# Nanobody substitutions against a phage helix-turn-helix protein

The target was a helix-turn-helix DNA binding domain protein from unclassified Caudoviricetes, possibly a single domain of it.

Target sequence: MANLNGENYVRMTPKLTHEQLEAIKSLREWKYTNLFYHMKHHGDWSQELKSLNSLSQDDILYVLVTGEYELEVDDYEAYLMGRVAHYKHVWNSFNDGGAKECMVAMDRALKRYRKFKTEEES

Starting nanobody (VHH): QVQLVESGGGLVQAGGSLRLSCAASGRTSSIQADGWFRQAPGKEREIVGAIPKYITKTYYADSVRGRVTISRDYAQNTVYLQMNSLKPEDTAVYYCAAQVEVYDDDDYPPSQFDYWGQGTQVTVSS

The predicted pose of the binder on its target:
Amino acid sequence: MANLNGENYVRMTPKLTHEQLEAIKSLREWKYTNLFYHMKHHGDWSQELKSLNSLSQDDILYVLVTGEYELEVDDYEAYLMGRVAHYKHVWNSFNDGGAKECMVAMDRALKRYRKFKTEEES
Amino acid sequence: QVQLVESGGGLVQAGGSLRLSCAASGRTSSIQADGWFRQAPGKEREIVGAIPKYITKTYYADSVRGRVTISRDYAQNTVYLQMNSLKPEDTAVYYCAAQVEVYDDDDYPPSQFDYWGQGTQVTVSS
Repeated sequence: MANLNGENYVRMTPKLTHEQLEAIKSLREWKYTNLFYHMKHHGDWSQELKSLNSLSQDDILYVLVTGEYELEVDDYEAYLMGRVAHYKHVWNSFNDGGAKECMVAMDRALKRYRKFKTEEES
Repeated sequence: QVQLVESGGGLVQAGGSLRLSCAASGRTSSIQADGWFRQAPGKEREIVGAIPKYITKTYYADSVRGRVTISRDYAQNTVYLQMNSLKPEDTAVYYCAAQVEVYDDDDYPPSQFDYWGQGTQVTVSS
């Protein structure tokens, strides 16, 4: 990205965990007054938004405005995501009810793994 | 759309402790902060303290600071007011309240709260 003077200016795309991504998605549903107030208190997020504390205000705002981010996943998480995507593709492409069941099972495993990781990090 | 029900009020001796509960039901996902208010006979309803849902900071009025604690059980949608070292002047009807939109000022006037409980009586005897 270059500024008006032709100089190169590069902003690093924010790297988000799945938990951080879900937190930012929930912020999109907020009234602007609520969002502004909570951004003023950045660093004090609680509950399901607690993961935002490890992001900068600028990164949160960038993702909110642009929708651009890089999802940071470990190898097992990426594997499970790949299996969900595979079975979703087979189900959509071939109307395969067995593939839908496998997709649901893999998605459940992914959600359980993500919850386990969140509890381990606490 | 949000219902609030207080419980835990009663008679307590001066110097004692009491814990009030506020159970929320309905569209609780819209809540941004909860507050505890009190109103003594012939007086205006006044803030005791407030707890934002998504911020770790809690507000306490000067008259109760150091003697009360507000906490939240997110799984049960319940907010608590723990009161210690109670004085006869703490005698009042206590109300829980919820706001769905936050404001810049930190004094939490009653006009900023959208939903109110029915109130629970706290009486502190000398």

The site comprised the target's helical residues T33, N34, Y37, H38, K40, H41 and L49, and its loop residues W30, K31 and D44 through E48. The nanobody met it mainly through CDR2 and CDR3. Numbering is sequential along each chain, not by an antibody scheme.

All structures and effects described here were computed, and no binding was measured. Each substitution was made in the nanobody and compared with the working design, the best up to that point.

## 1. Y54D

Y54 in CDR2 lay against the target's W30 and L49 and formed a backbone-to-backbone hydrogen bond with S46. Aspartate here was predicted to destabilize the complex severely, and no reliable pose emerged. A short, charged side chain was probably a poor replacement for a ring covering two hydrophobic residues.

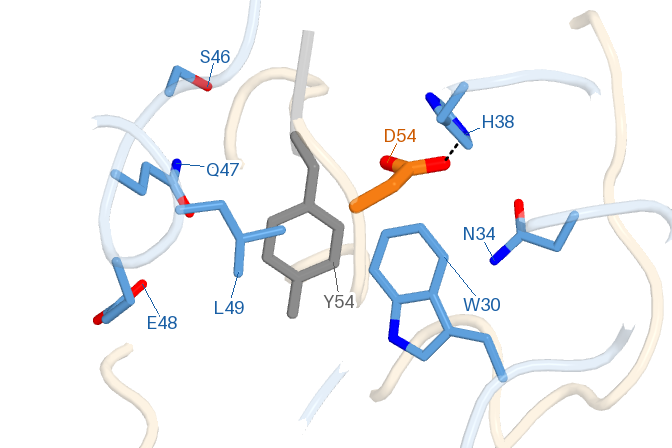
Y54D near the target's W30, S46 and L49, with the old side chain gray, the new one orange and target residues blue. Throughout, dashed lines are the polar contacts of just the one model drawn; the text counts only contacts that most of the models share.

## 2. I55N

I55, also in CDR2, nestled against the target's Y37, H38 and H41, its backbone hydrogen-bonded to S46. With asparagine, computed binding went down and the binder's placement became uncertain. An amide likely suited those rings less well than a hydrocarbon did.

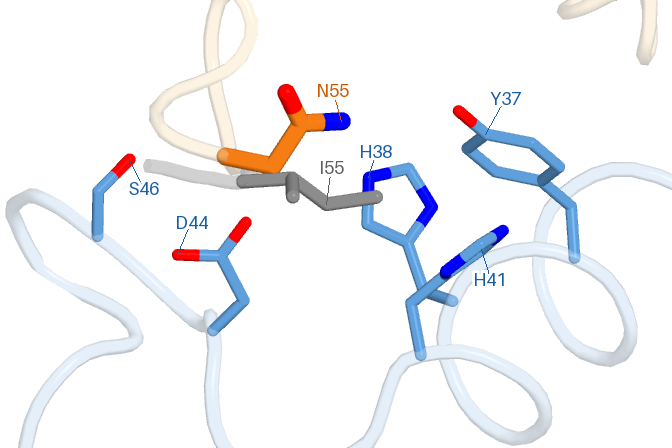
I55N beside the target's Y37, H38 and H41.

## 3. I55V

Valine shortened the same isoleucine, which touched the target's Y37, H38 and H41, by one carbon. This was predicted to destabilize the complex, and it left no dependable pose. Hydrophobic character alone seemed insufficient, so reach probably mattered too.

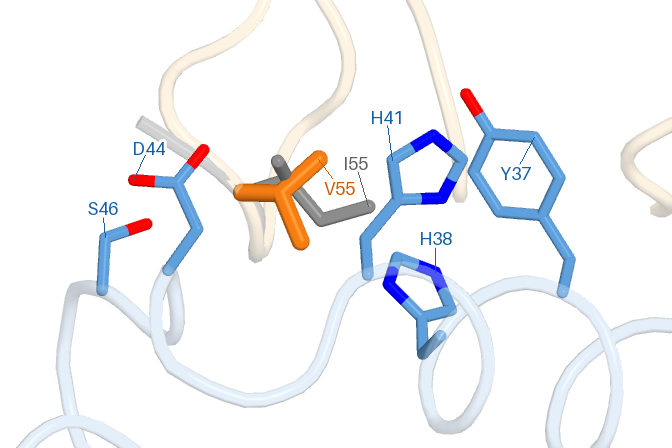
I55V with the target's Y37, H38 and H41.

## 4. Y103L

Y103 in CDR3 only grazed the target's Y37. Leucine left computed binding about level and was not kept. L103 made no lasting contact, while the binder's D105 came against Y37 and its V102 stopped packing against N34. The tyrosine apparently contributed little.

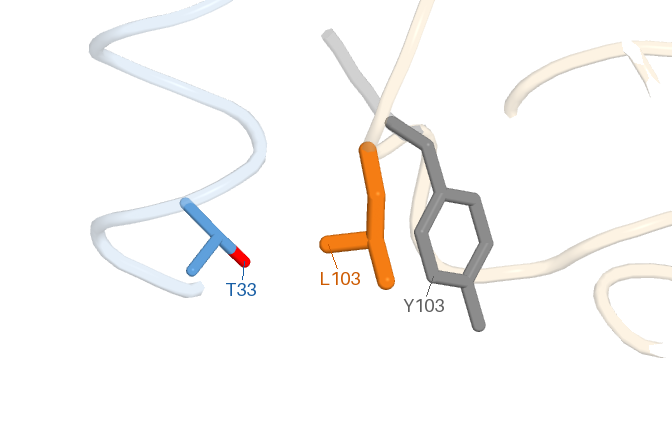
Y103L near the target's T33.

## 5. I55Q

Glutamine offered a longer, polar alternative to I55 against the target's Y37, H38 and H41. Computed binding fell steeply, with no trustworthy pose. Extra length did not make up for polarity, which suggested that the position needed both adequate size and a nonpolar surface.

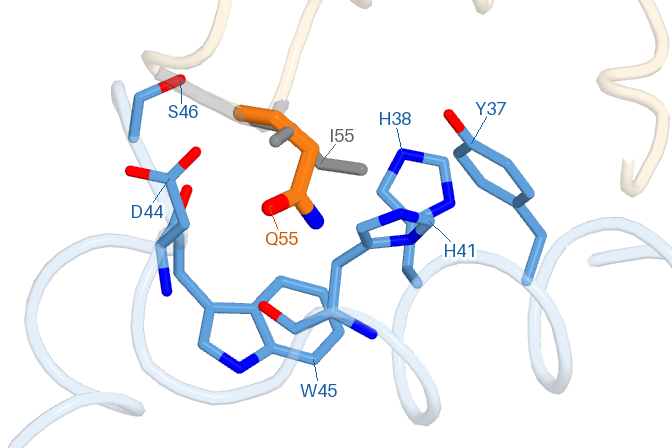
I55Q among the target's Y37, H38, H41 and D44.

## 6. P52H

P52 in CDR2 had no persistent contact with the target. Histidine was predicted to stabilize the complex, and this became the working design.

H52 rested against the target's Y37. Nearby, the binder's I55 gained contact with D44 and its K57 hydrogen-bonded to Y37, while T56 lost its packing against S46. The new ring contact may explain the gain, though removing proline could also have let the loop settle differently.

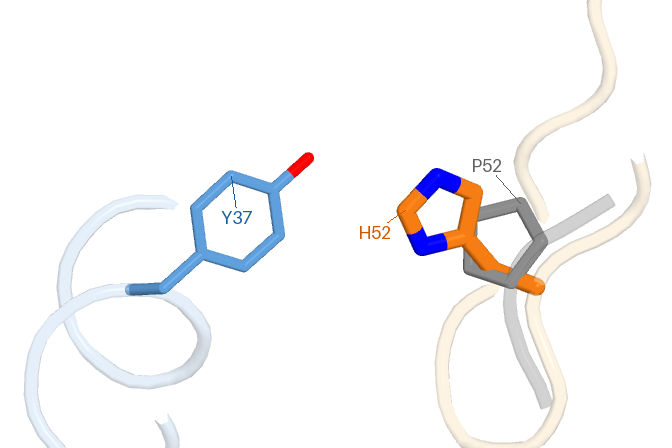
P52H next to the target's Y37.

## 7. V102N

V102 in CDR3 touched the target's N34, Y37 and H38, with a backbone hydrogen bond to N34. Computed binding went down when asparagine replaced it.

N102 kept the backbone bond and the Y37 contact and added a hydrogen bond to N34, but the binder's E101 lost its bond to T33. The added bond may not have repaid the cost of taking an amide out of water.

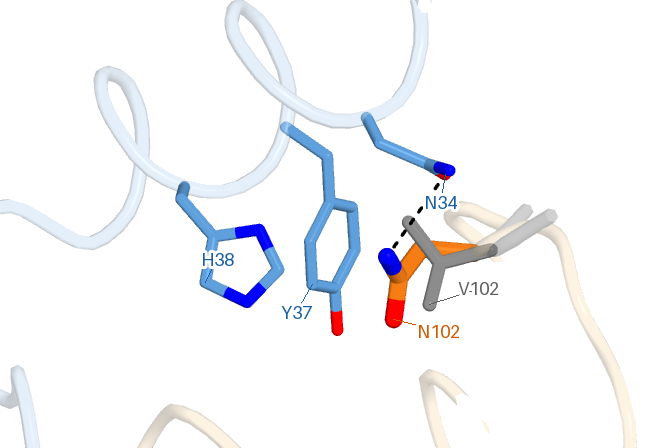
V102N with the target's N34, Y37 and H38.

## 8. V102I

Isoleucine added a carbon to V102 where it met the target's N34, Y37 and H38. Predicted stability hardly changed, so valine stayed.

I102 kept the backbone bond to N34 but packed only against Y37. Asparagine had given up the same packing on N34 and H38, so its polarity was the likelier cause of its poorer result.

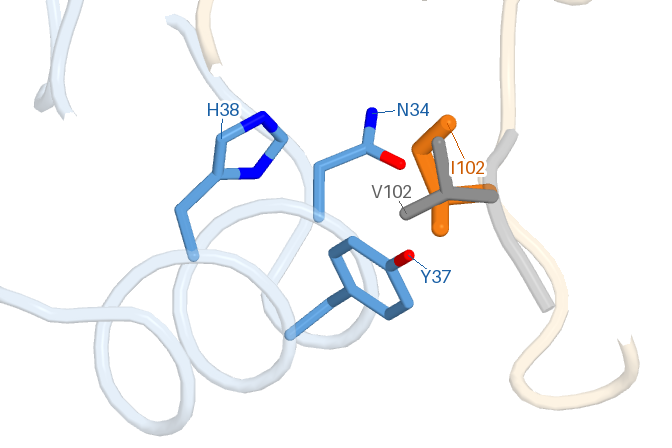
V102I beside the target's N34, Y37 and H38.

## 9. T56I

T56 in CDR2 held the target's D44 through a hydrogen bond between their backbones. Swapping in isoleucine made no real difference to computed binding, and threonine remained. I56 preserved the bond and also leaned on D44, suggesting that the main chain did the useful work here.

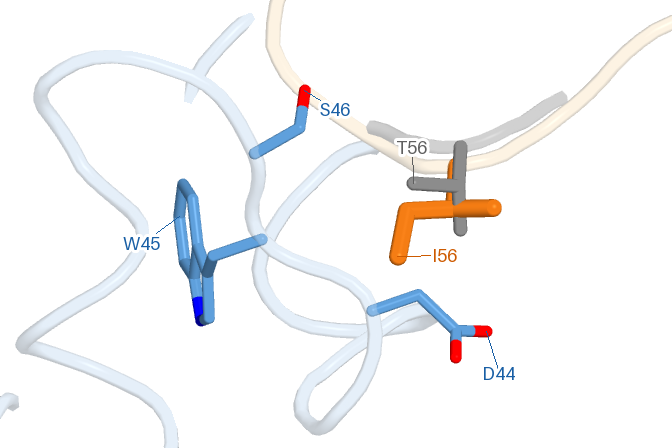
T56I along the target's D44, W45 and S46.

## 10. K57L

K57 in CDR2 was hydrogen-bonded to the target's Y37. Leucine was predicted to be roughly neutral and was not adopted. L57 merely brushed Y37 and H41, so the lysine's bond was probably not the main benefit of P52H.

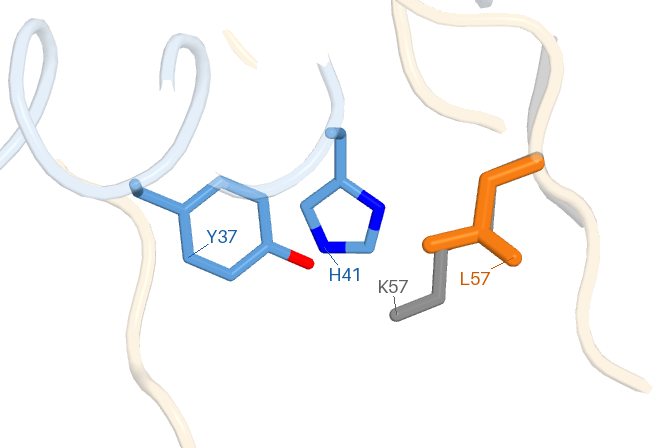
K57L near the target's Y37 and H41.

## 11. Y103T

Threonine replaced Y103, still in only glancing contact with the target's Y37. Computed binding held steady, and the working design stood. T103 skimmed Y37 as well, and the binder's V102 lost contact with H38. The position seemed too peripheral for its side chain to matter much.

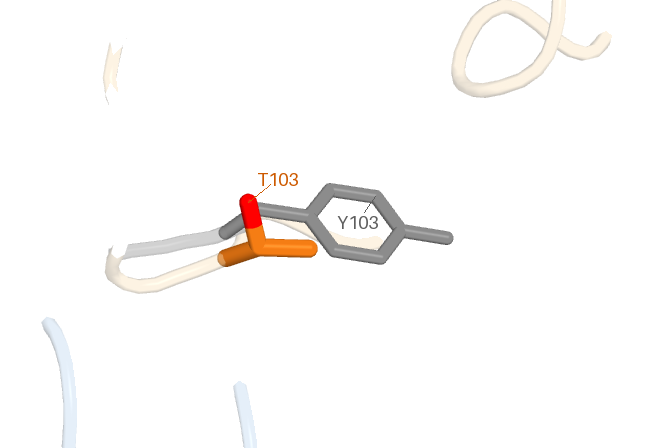
Y103T, with no target residue close enough to be drawn.

## 12. E101H

E101 in CDR3 formed a salt bridge with the target's K31 and both touched and hydrogen-bonded to T33. Histidine was predicted to destabilize the complex.

H101 lay against K31 and hydrogen-bonded to it, but the salt bridge and the T33 contacts were gone. A largely neutral ring presumably could not match a carboxylate serving both partners.

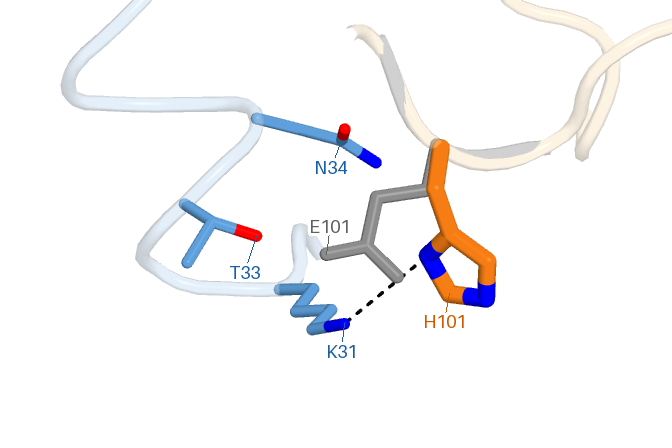
E101H with the target's K31, T33 and N34.

## 13. Y54K

Lysine put a positive charge in place of the Y54 ring, which covered the target's W30 and L49. Computed binding dropped sharply, and the model found no convincing pose. Both charges had now fared badly, pointing to loss of the hydrophobic ring as the shared problem.

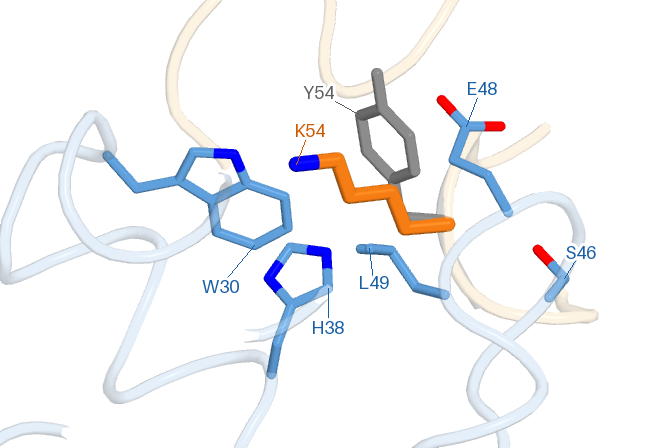
Y54K laid onto the earlier design's pose, near the target's W30 and L49.

## 14. Y54F

Phenylalanine removed only the hydroxyl from Y54, the partner of the target's W30 and L49. The complex was predicted to be about as stable as before, and tyrosine was retained. F54 reproduced both contacts and the backbone bond to S46, so the ring appeared to matter and the hydroxyl did not.

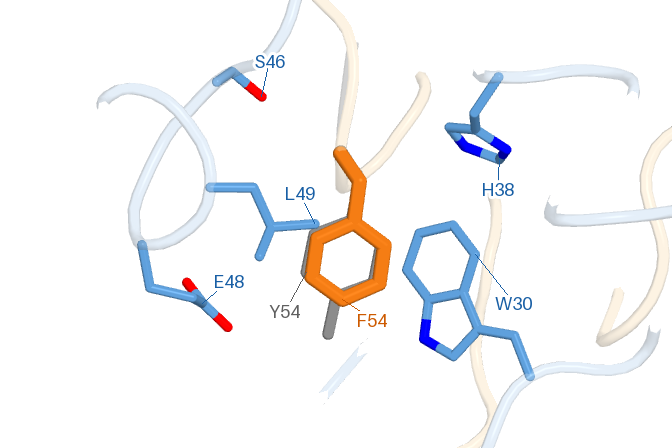
Y54F against the target's W30 and L49.

## 15. I55N

Asparagine was tried again, now alongside H52, where I55 touched the target's Y37, H38, H41 and D44 and bonded to S46 through its backbone. The substitution was predicted to destabilize the complex greatly.

The nanobody took a different pose, with N55 only just reaching N34. H52 evidently could not compensate for the isoleucine, which seemed to anchor the binder's orientation.

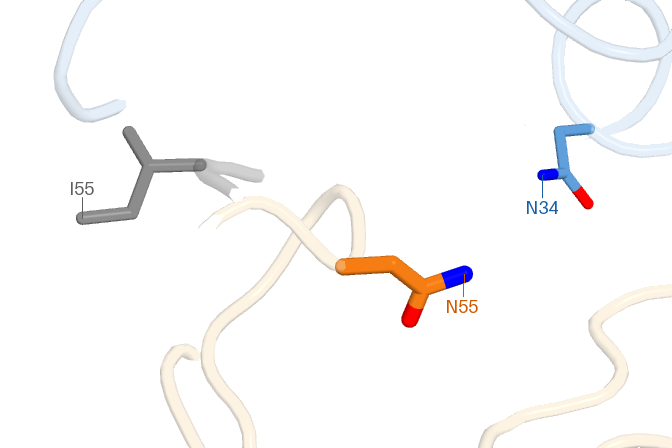
I55N near the target's N34, with the old binder laid onto the new pose.

## 16. Q32F

Q32 in CDR1 touched the target's N34 and, in the working design, hydrogen-bonded to H38. With phenylalanine, computed binding went up, and the substitution was carried forward.

F32 packed against W30, N34 and H38, while the binder's V102 lost its H38 contact. Extending aromatic coverage to W30, which the binder's Y54 also touched, probably outweighed the lost hydrogen bond.

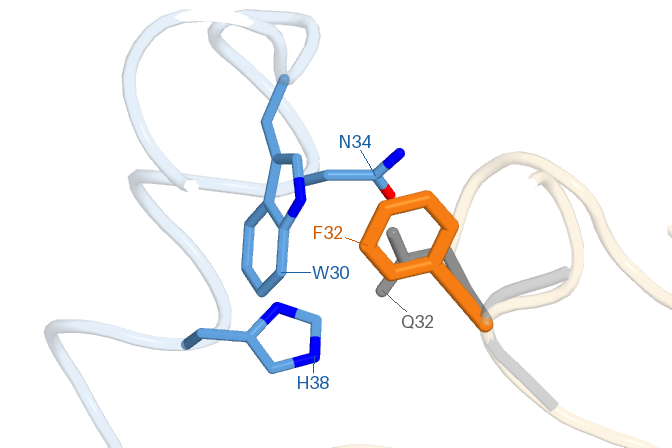
Q32F with the target's W30, N34 and H38.

## What the predictions favored

The best design combined P52H and Q32F: QVQLVESGGGLVQAGGSLRLSCAASGRTSSIFADGWFRQAPGKEREIVGAIHKYITKTYYADSVRGRVTISRDYAQNTVYLQMNSLKPEDTAVYYCAAQVEVYDDDDYPPSQFDYWGQGTQVTVSS

It was predicted to bind far better than the starting nanobody, although confidence in its interface was only moderate. Its model also showed a salt bridge between the binder's D104 and the target's K40, which no substitution tested.

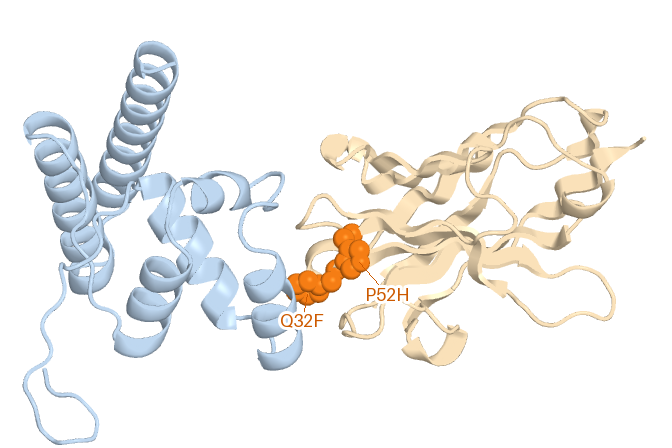
The final complex, with the target pale blue, the binder pale orange and the side chains that differ from the start as orange spheres.

The predictions favored covering the target's aromatic residues with rings and well-fitted hydrophobic side chains. On the binder, that meant tyrosine or phenylalanine at 54 against W30 and L49, and isoleucine at 55 against Y37, H38 and H41. Phenylalanine at 32 and histidine at 52 extended this coverage, and valine or isoleucine suited 102.

Around that core, the models favored glutamate at 101 facing the target's K31 and T33, and the final design retained backbone hydrogen bonds to N34, D44 and S46. Binder positions 56, 57 and 103 tolerated the substitutions tried but gained nothing from them. The changes to avoid, by these predictions, were a charge at 54, a smaller or polar residue at 55, an amide at 102 and loss of the acid at 101.